# Point mutations in a minibinder against a bacterial glycosyltransferase 2-like protein

A leucine on one of the target's helices, ringed by hydrophobic binder side chains, is the most distinctive residue of this site. The target is a bacterial glycosyltransferase 2-like domain-containing protein, and the binder is a 68-residue minibinder. Every structure and every verdict on binding here comes from prediction, not measurement.

Target sequence: MVKLSVVVITRNEALNIDAALKSVSWADEIVVVDCGSTDDTTKLARRHTKRVSHRKWRGYGSQKDYATQIASNNWVLSLDADEQISTELANEIQTLLSDTPPYDGYRIPRTTRYLDRWIRTTDWYPDYQLRLYDRRVASWNRKAVHESVCVTGLVGQLRHAIRHYPYPDLSSHLSTIDRYTTLAATEWFEQGRRVGVLDLVLHPLVAFLRNYLLRLGCAQGIPGLIVSLMNAYYVFLKHAKLWEQRKQRKT

Starting binder sequence: MSLRERLRVALRLYYAVAPYLTPAEAAERTPAERRRDFRRFLRRARRRIGPRELPLAILFHVIGNQPD

That leucine is target Leu214. In the starting design, binder Leu11, Tyr20, Phe60 and Ile63 lie against it, and binder Tyr15 hydrogen-bonds to its backbone. The binder's second helix meets target Asp123 and Lys143, while its C-terminal tail reaches target His203, Arg210, Lys238 and their neighbors. Each round makes one binder mutation in the baseline, meaning the best design so far.

1. Asp68Val changes the binder's last residue, which forms salt bridges with target Arg210 and Lys238, rests on Val235 and hydrogen-bonds through its backbone to His203 and His239. Its predicted effect, relative to the baseline, is to reduce binding. The model cannot place the valine reliably, so its contacts are unknown. Removing a negative side chain from a basic patch is the likely cost, and Asp68 stays.

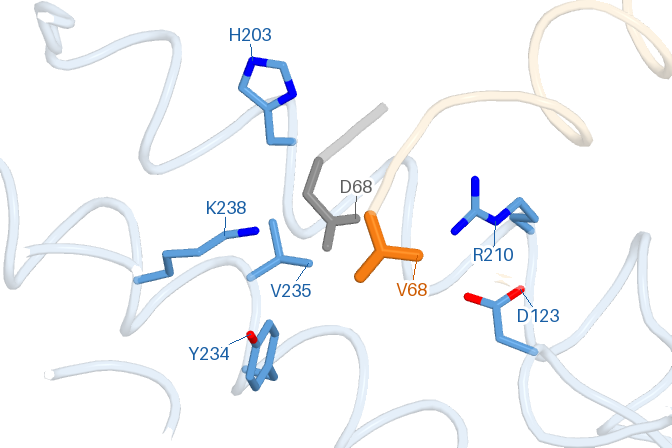
Asp68Val near target Asp123, His203, Arg210, Tyr234, Val235 and Lys238, with the old side chain in gray, the new one in orange and target residues in blue. These views use one predicted model apiece and draw its polar contacts as dashes; some don't hold up in repeat predictions, and the text doesn't count them.

2. Arg47Asp reverses a charge in the binder's third helix, where the arginine has no stable contact with the target. The mutation is expected to leave binding about as it is. The aspartate also makes no lasting contact, which probably explains the tolerance, although the backbone of binder Gln66 gains a hydrogen bond to target Arg210. The baseline is unchanged.

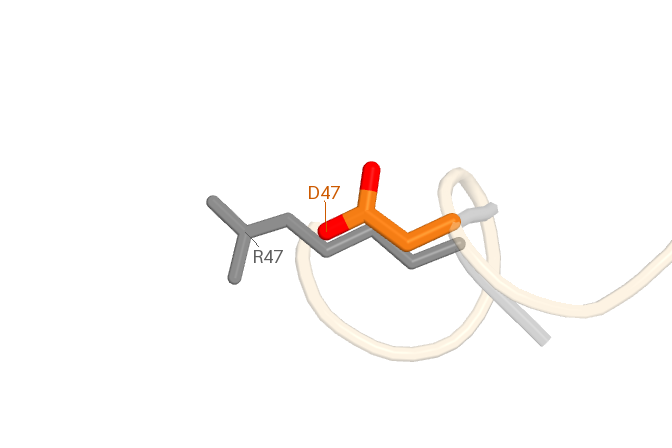
Arg47Asp, with no target residue near enough to be drawn.

3. Tyr20Arg replaces a binder loop residue that lies against target Leu214 and Arg215. According to the prediction, this variant binds better than the baseline. The new arginine only grazes target Arg215, a residue of like charge, so the contacts do not explain the gain. Tyr20Arg is carried forward.

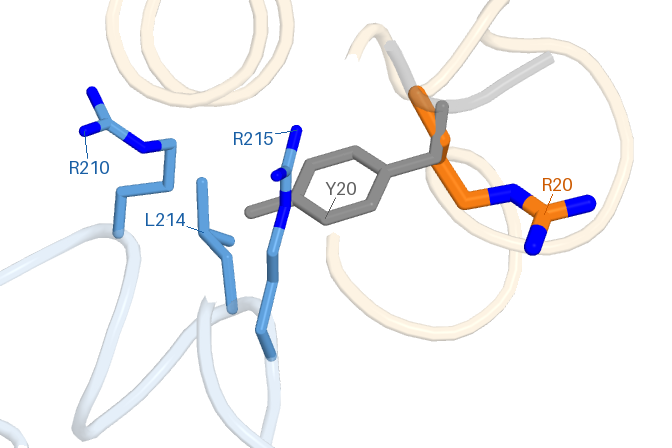
Tyr20Arg beside target Arg210, Leu214 and Arg215.

4. Asp68Thr returns to the terminal aspartate, which keeps its earlier contacts and now also hydrogen-bonds through its backbone to target Arg193. The computed result is weaker binding than the baseline. No dependable pose emerges for the threonine. Its hydroxyl can form hydrogen bonds, but presumably cannot stand in for a charge paired with target Arg210 and Lys238. Asp68 is retained.

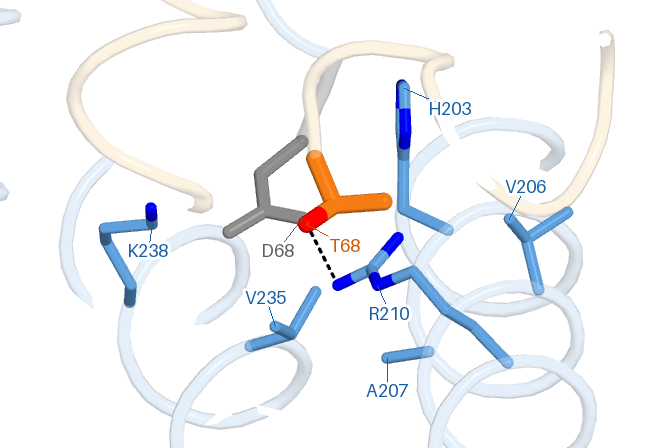
Asp68Thr with target His203, Val206, Ala207, Arg210, Val235 and Lys238.

5. Leu11Asp puts an acid in the binder's first helix, in place of a leucine that touches target Leu214. The mutation is expected to weaken binding greatly. The variant's placement is uncertain, so no new contacts can be assigned. A carboxylate is costly to strip of water in hydrophobic surroundings, and it may also unsettle the binder's own helix. Leu11 stays.

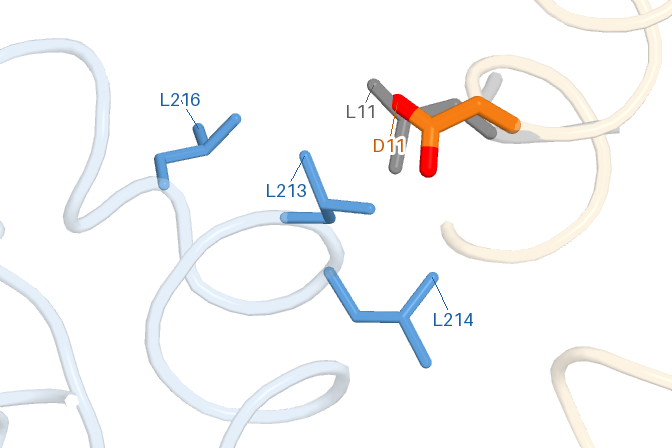
Leu11Asp, with the variant laid onto the earlier design's pose, near target Leu213, Leu214 and Leu216.

6. Asp68Trp exchanges the terminal acid, the partner of target Arg210 and Lys238, for a large aromatic residue. In the prediction, the variant binds worse than the baseline. The tryptophan spreads across target His203, Val206, Ala207, Arg210 and Val235, hydrogen-bonding to His203 and, through its backbone, to Lys238. Hydrogen bonds also appear elsewhere, but the salt bridges are gone and binder Ile63 leaves target Leu209. Broader contact apparently does not repay the lost charge, and the mutation is dropped.

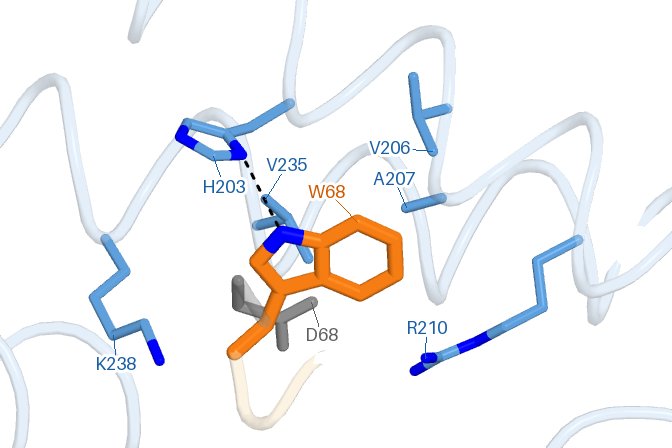
Asp68Trp among target His203, Val206, Ala207, Arg210, Val235 and Lys238.

7. Asp68Glu lengthens the same salt-bridging side chain by one methylene group. Relative to the baseline, this does essentially nothing to predicted binding. The glutamate still pairs with target Arg210 and Lys238 and rests on Val235, though it loses the backbone hydrogen bond to His203 and approaches the like-charged target Asp123. Set beside valine, threonine and tryptophan, it suggests that charge matters more here than exact shape. The baseline keeps Asp68.

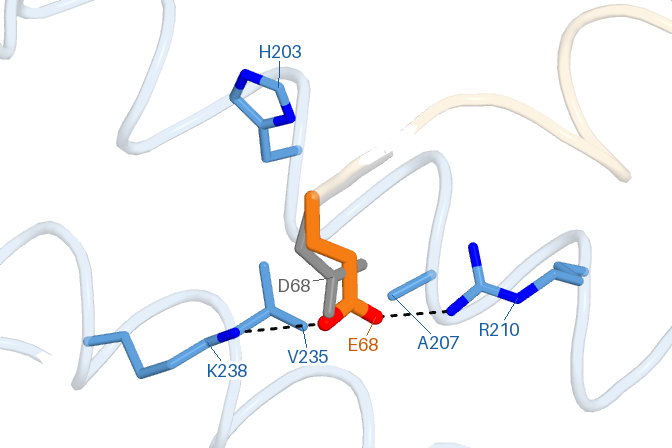
Asp68Glu with target His203, Ala207, Arg210, Val235 and Lys238.

8. Ala26Arg places a long, basic side chain on the binder's second helix, where alanine has no consistent target contact. The mutation is expected to improve binding by a large margin. The arginine forms a salt bridge with target Asp123 and lies along Arg210, which seems to outweigh repulsion from target Arg210 and Arg215. Binder Tyr14 gains a hydrogen bond to target Arg215, while binder Leu11, Tyr15 and Leu21 lose contacts with target Leu214, Leu216 and Arg215, respectively. Ala26Arg joins the baseline.

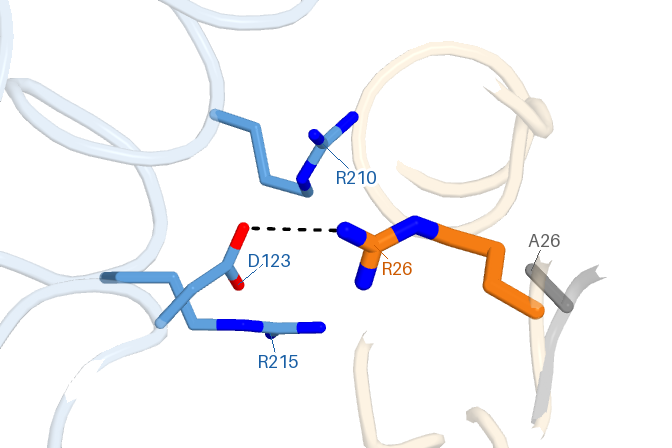
Ala26Arg near target Asp123, Arg210 and Arg215.

9. Tyr14Gln alters a residue in the binder's first helix that rests on target Leu214 and hydrogen-bonds to Arg215. The modelled effect is a reduction in binding from the baseline. Glutamine holds neither contact, although binder Leu11 and Tyr15 return to target Leu214 and Leu216. Tyrosine probably suits this spot because it offers a ring to the leucine and a hydroxyl to the arginine. Tyr14 is kept.

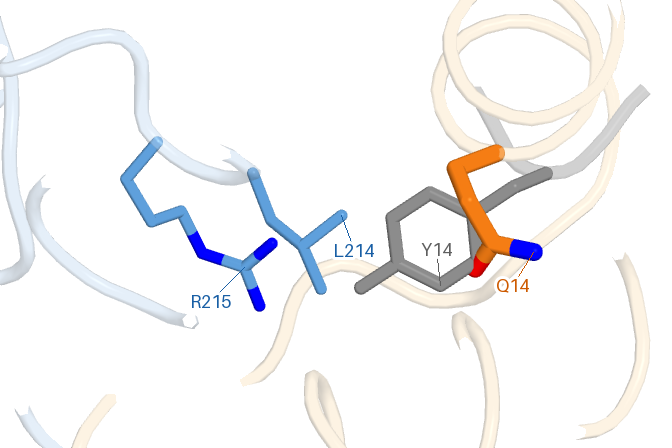
Tyr14Gln beside target Leu214 and Arg215.

10. Asp68Val is now made in a baseline whose aspartate pairs with target Arg210, touches Val235 and hydrogen-bonds through its backbone to His203 and His239. The prediction has this variant binding far worse. Valine contacts only target His203, and neighboring interactions shift, with binder Ile63 leaving target Leu209. The terminal acid appears to matter even with binder Arg26 in place, and it is retained.

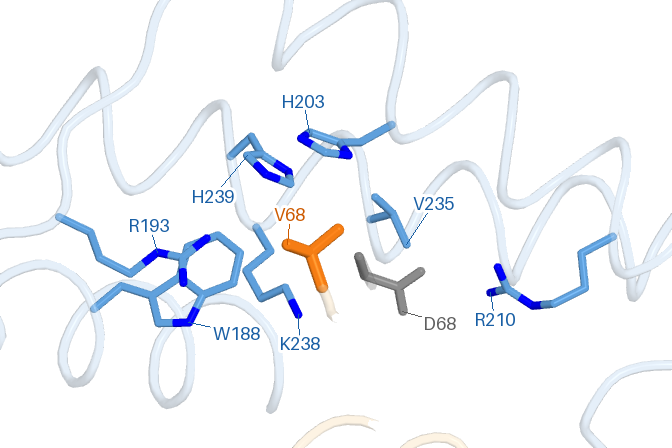
Asp68Val with target Trp188, Arg193, His203, Arg210, Val235, Lys238 and His239.

11. His61Tyr changes a residue in the binder's fourth helix that makes no persistent contact with the target. The mutation is expected to improve binding. The tyrosine makes none either, so the contacts offer no explanation; an effect on the binder's own packing is one possibility. His61Tyr is carried forward.

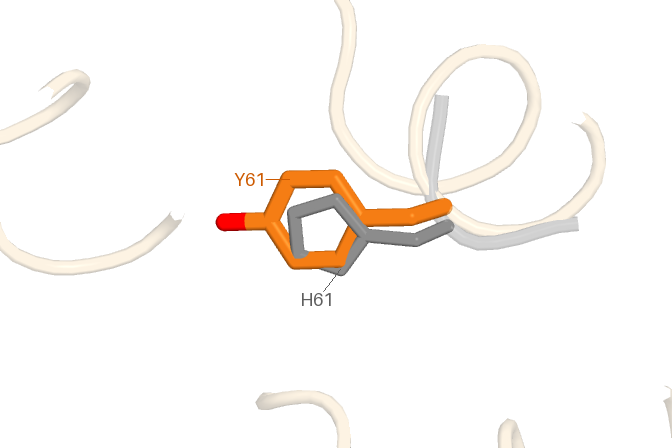
His61Tyr, with no target residue within drawing range.

12. Arg26Leu substitutes a hydrophobic side chain for the binder arginine that pairs with target Asp123 and lies along Arg210. Compared with the baseline, predicted binding falls. Leucine, like the original alanine, finds no stable partner. Binder Tyr14 and Arg20 also lose hydrogen bonds to target Arg215 and Tyr125, although backbone bonds form elsewhere. Both reach and positive charge seem to be needed to engage target Asp123, and Arg26 stays.

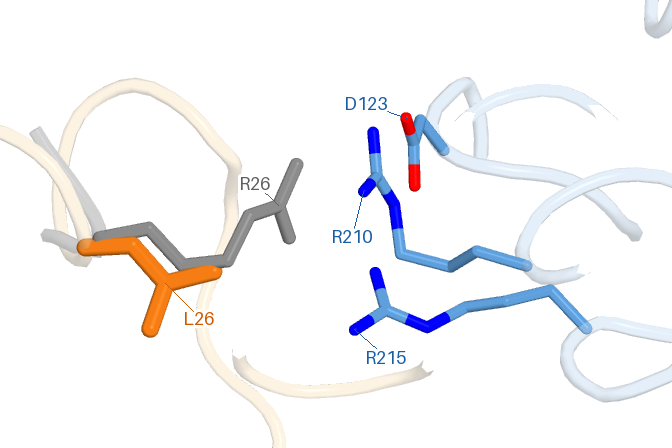
Arg26Leu near target Asp123, Arg210 and Arg215.

13. Arg20Phe replaces the binder's loop arginine, which now hydrogen-bonds to the backbone of target Tyr125 and lies against the like-charged Arg215. Binding is expected to stay about the same. Phenylalanine keeps the contact with target Arg215, shedding the hydrogen bond and the charge repulsion together, and these changes may cancel. Target Arg215 also trades its hydrogen bond with binder Tyr14 for one with the backbone of binder Leu21. The baseline keeps Arg20.

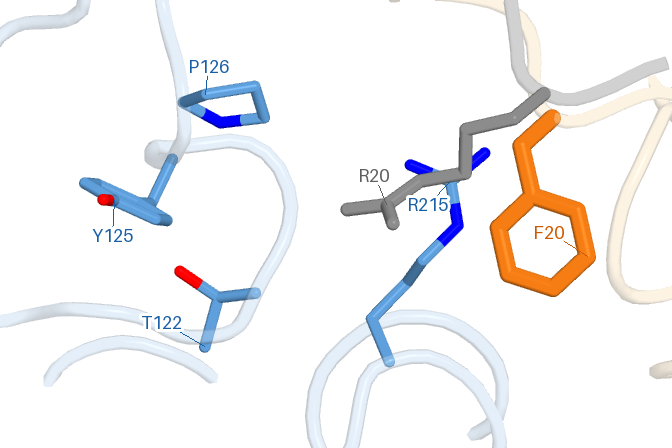
Arg20Phe with target Thr122, Tyr125, Pro126 and Arg215.

14. Gln66Pro changes a residue in the binder's tail that only brushes target His203, Val206 and Arg210. According to the prediction, the variant binds far worse than the baseline. Proline just reaches target Arg210, and binder Asp68 loses its hold on target His203, Arg210 and Val235. New contacts from binder Thr22 and Glu25 to target Asp127 and Arg107 do not compensate. Proline's restricted backbone probably steers the terminal acid out of position, and the mutation is dropped.

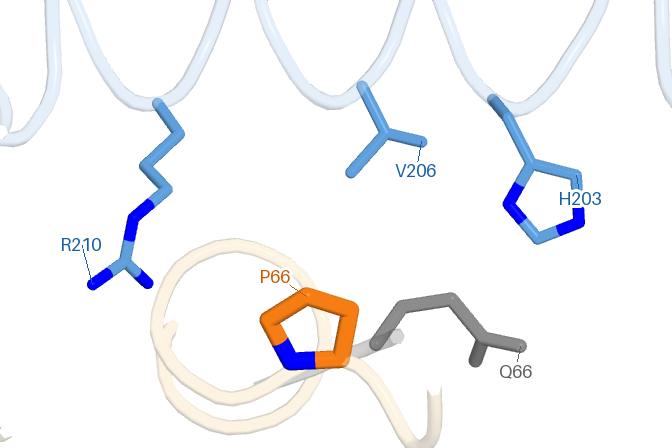
Gln66Pro beside target His203, Val206 and Arg210.

15. Gly64Ala adds a methyl group in the binder's fourth helix, where the glycine backbone hydrogen-bonds to target Arg215. The computed effect is to reduce binding relative to the baseline. Alanine loses that bond and makes only glancing contact with target Arg210, Leu214 and Arg215. Binder Tyr14 parts from target Leu214 and Arg215, and binder Ile63 loses its backbone bond to target Arg210. Even a small side chain seems to crowd this junction, so Gly64 stays.

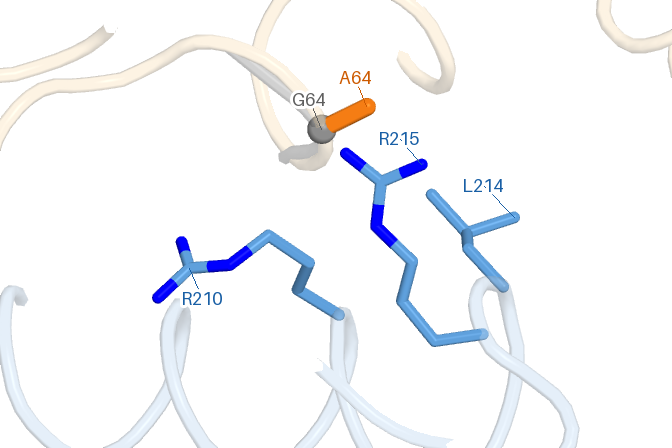
Gly64Ala near target Arg210, Leu214 and Arg215.

16. Gln66Asp puts an acid at the tail position that lightly touches target His203, Val206 and Arg210. The mutation is expected to leave binding roughly unchanged. The aspartate hydrogen-bonds to target His203 and rests on Val206, while binder Asp68 gives up its own backbone bond to that histidine. This looks like an even exchange, and it supports a backbone explanation for the proline result. Gln66 is retained.

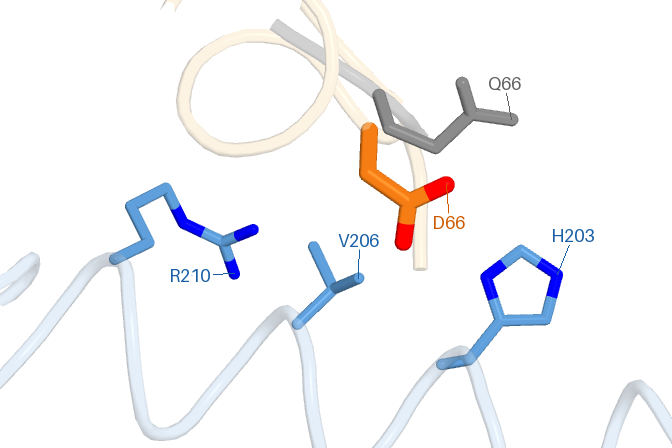
Gln66Asp beside target His203, Val206 and Arg210.

17. Gly64Ile introduces a branched hydrophobic residue in place of the glycine whose backbone bonds to target Arg215. The variant is predicted to bind worse than the baseline. Isoleucine settles on target Leu214, as does binder Leu11, and binder Glu28 pairs with target Lys143. However, the backbone bond is lost, binder Tyr14 again loses its contacts, and binder Arg20 no longer rests on target Arg215. As with alanine, added bulk probably disturbs the arrangement around that target arginine. Gly64 is kept.

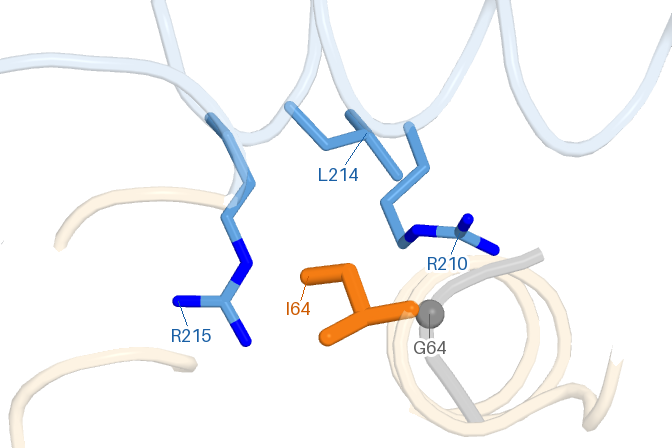
Gly64Ile near target Arg210, Leu214 and Arg215.

The highest-ranked design in the series is Tyr20Arg/Ala26Arg/His61Tyr, which is predicted to bind far better than the starting design and has a confidently modelled interface.

Final binder sequence: MSLRERLRVALRLYYAVAPRLTPAERAERTPAERRRDFRRFLRRARRRIGPRELPLAILFYVIGNQPD

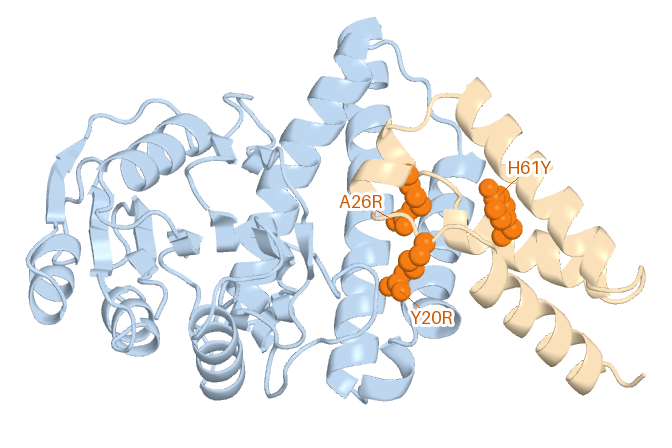
The whole final complex, with the target in pale blue, the binder in pale orange and the side chains that differ from the start as orange spheres.

The predictions favor a binder that surrounds target Leu214 with hydrophobic side chains and matches the charges nearby. Binder Tyr14, Tyr15, Phe60 and Ile63 cover the leucine in the final model. Of these, only Tyr14 is varied, and its ring and hydroxyl fare better than glutamine. Binder position 26 favors arginine, which can reach target Asp123, and position 68 favors aspartate or glutamate, facing target Arg210 and its basic neighbors. Position 64 does best as glycine, with its backbone bonded to target Arg215. Tyrosine outranks histidine at binder position 61, and at position 20 arginine outranks tyrosine but is matched by phenylalanine in a later baseline; the contacts account for neither preference.

The changes to avoid, by the same predictions, are an uncharged side chain at binder position 68, a short or hydrophobic one at 26, added bulk at 64, proline at 66 and an acid in place of Leu11. Aspartate is tolerated at positions 47 and 66, but brings no predicted gain.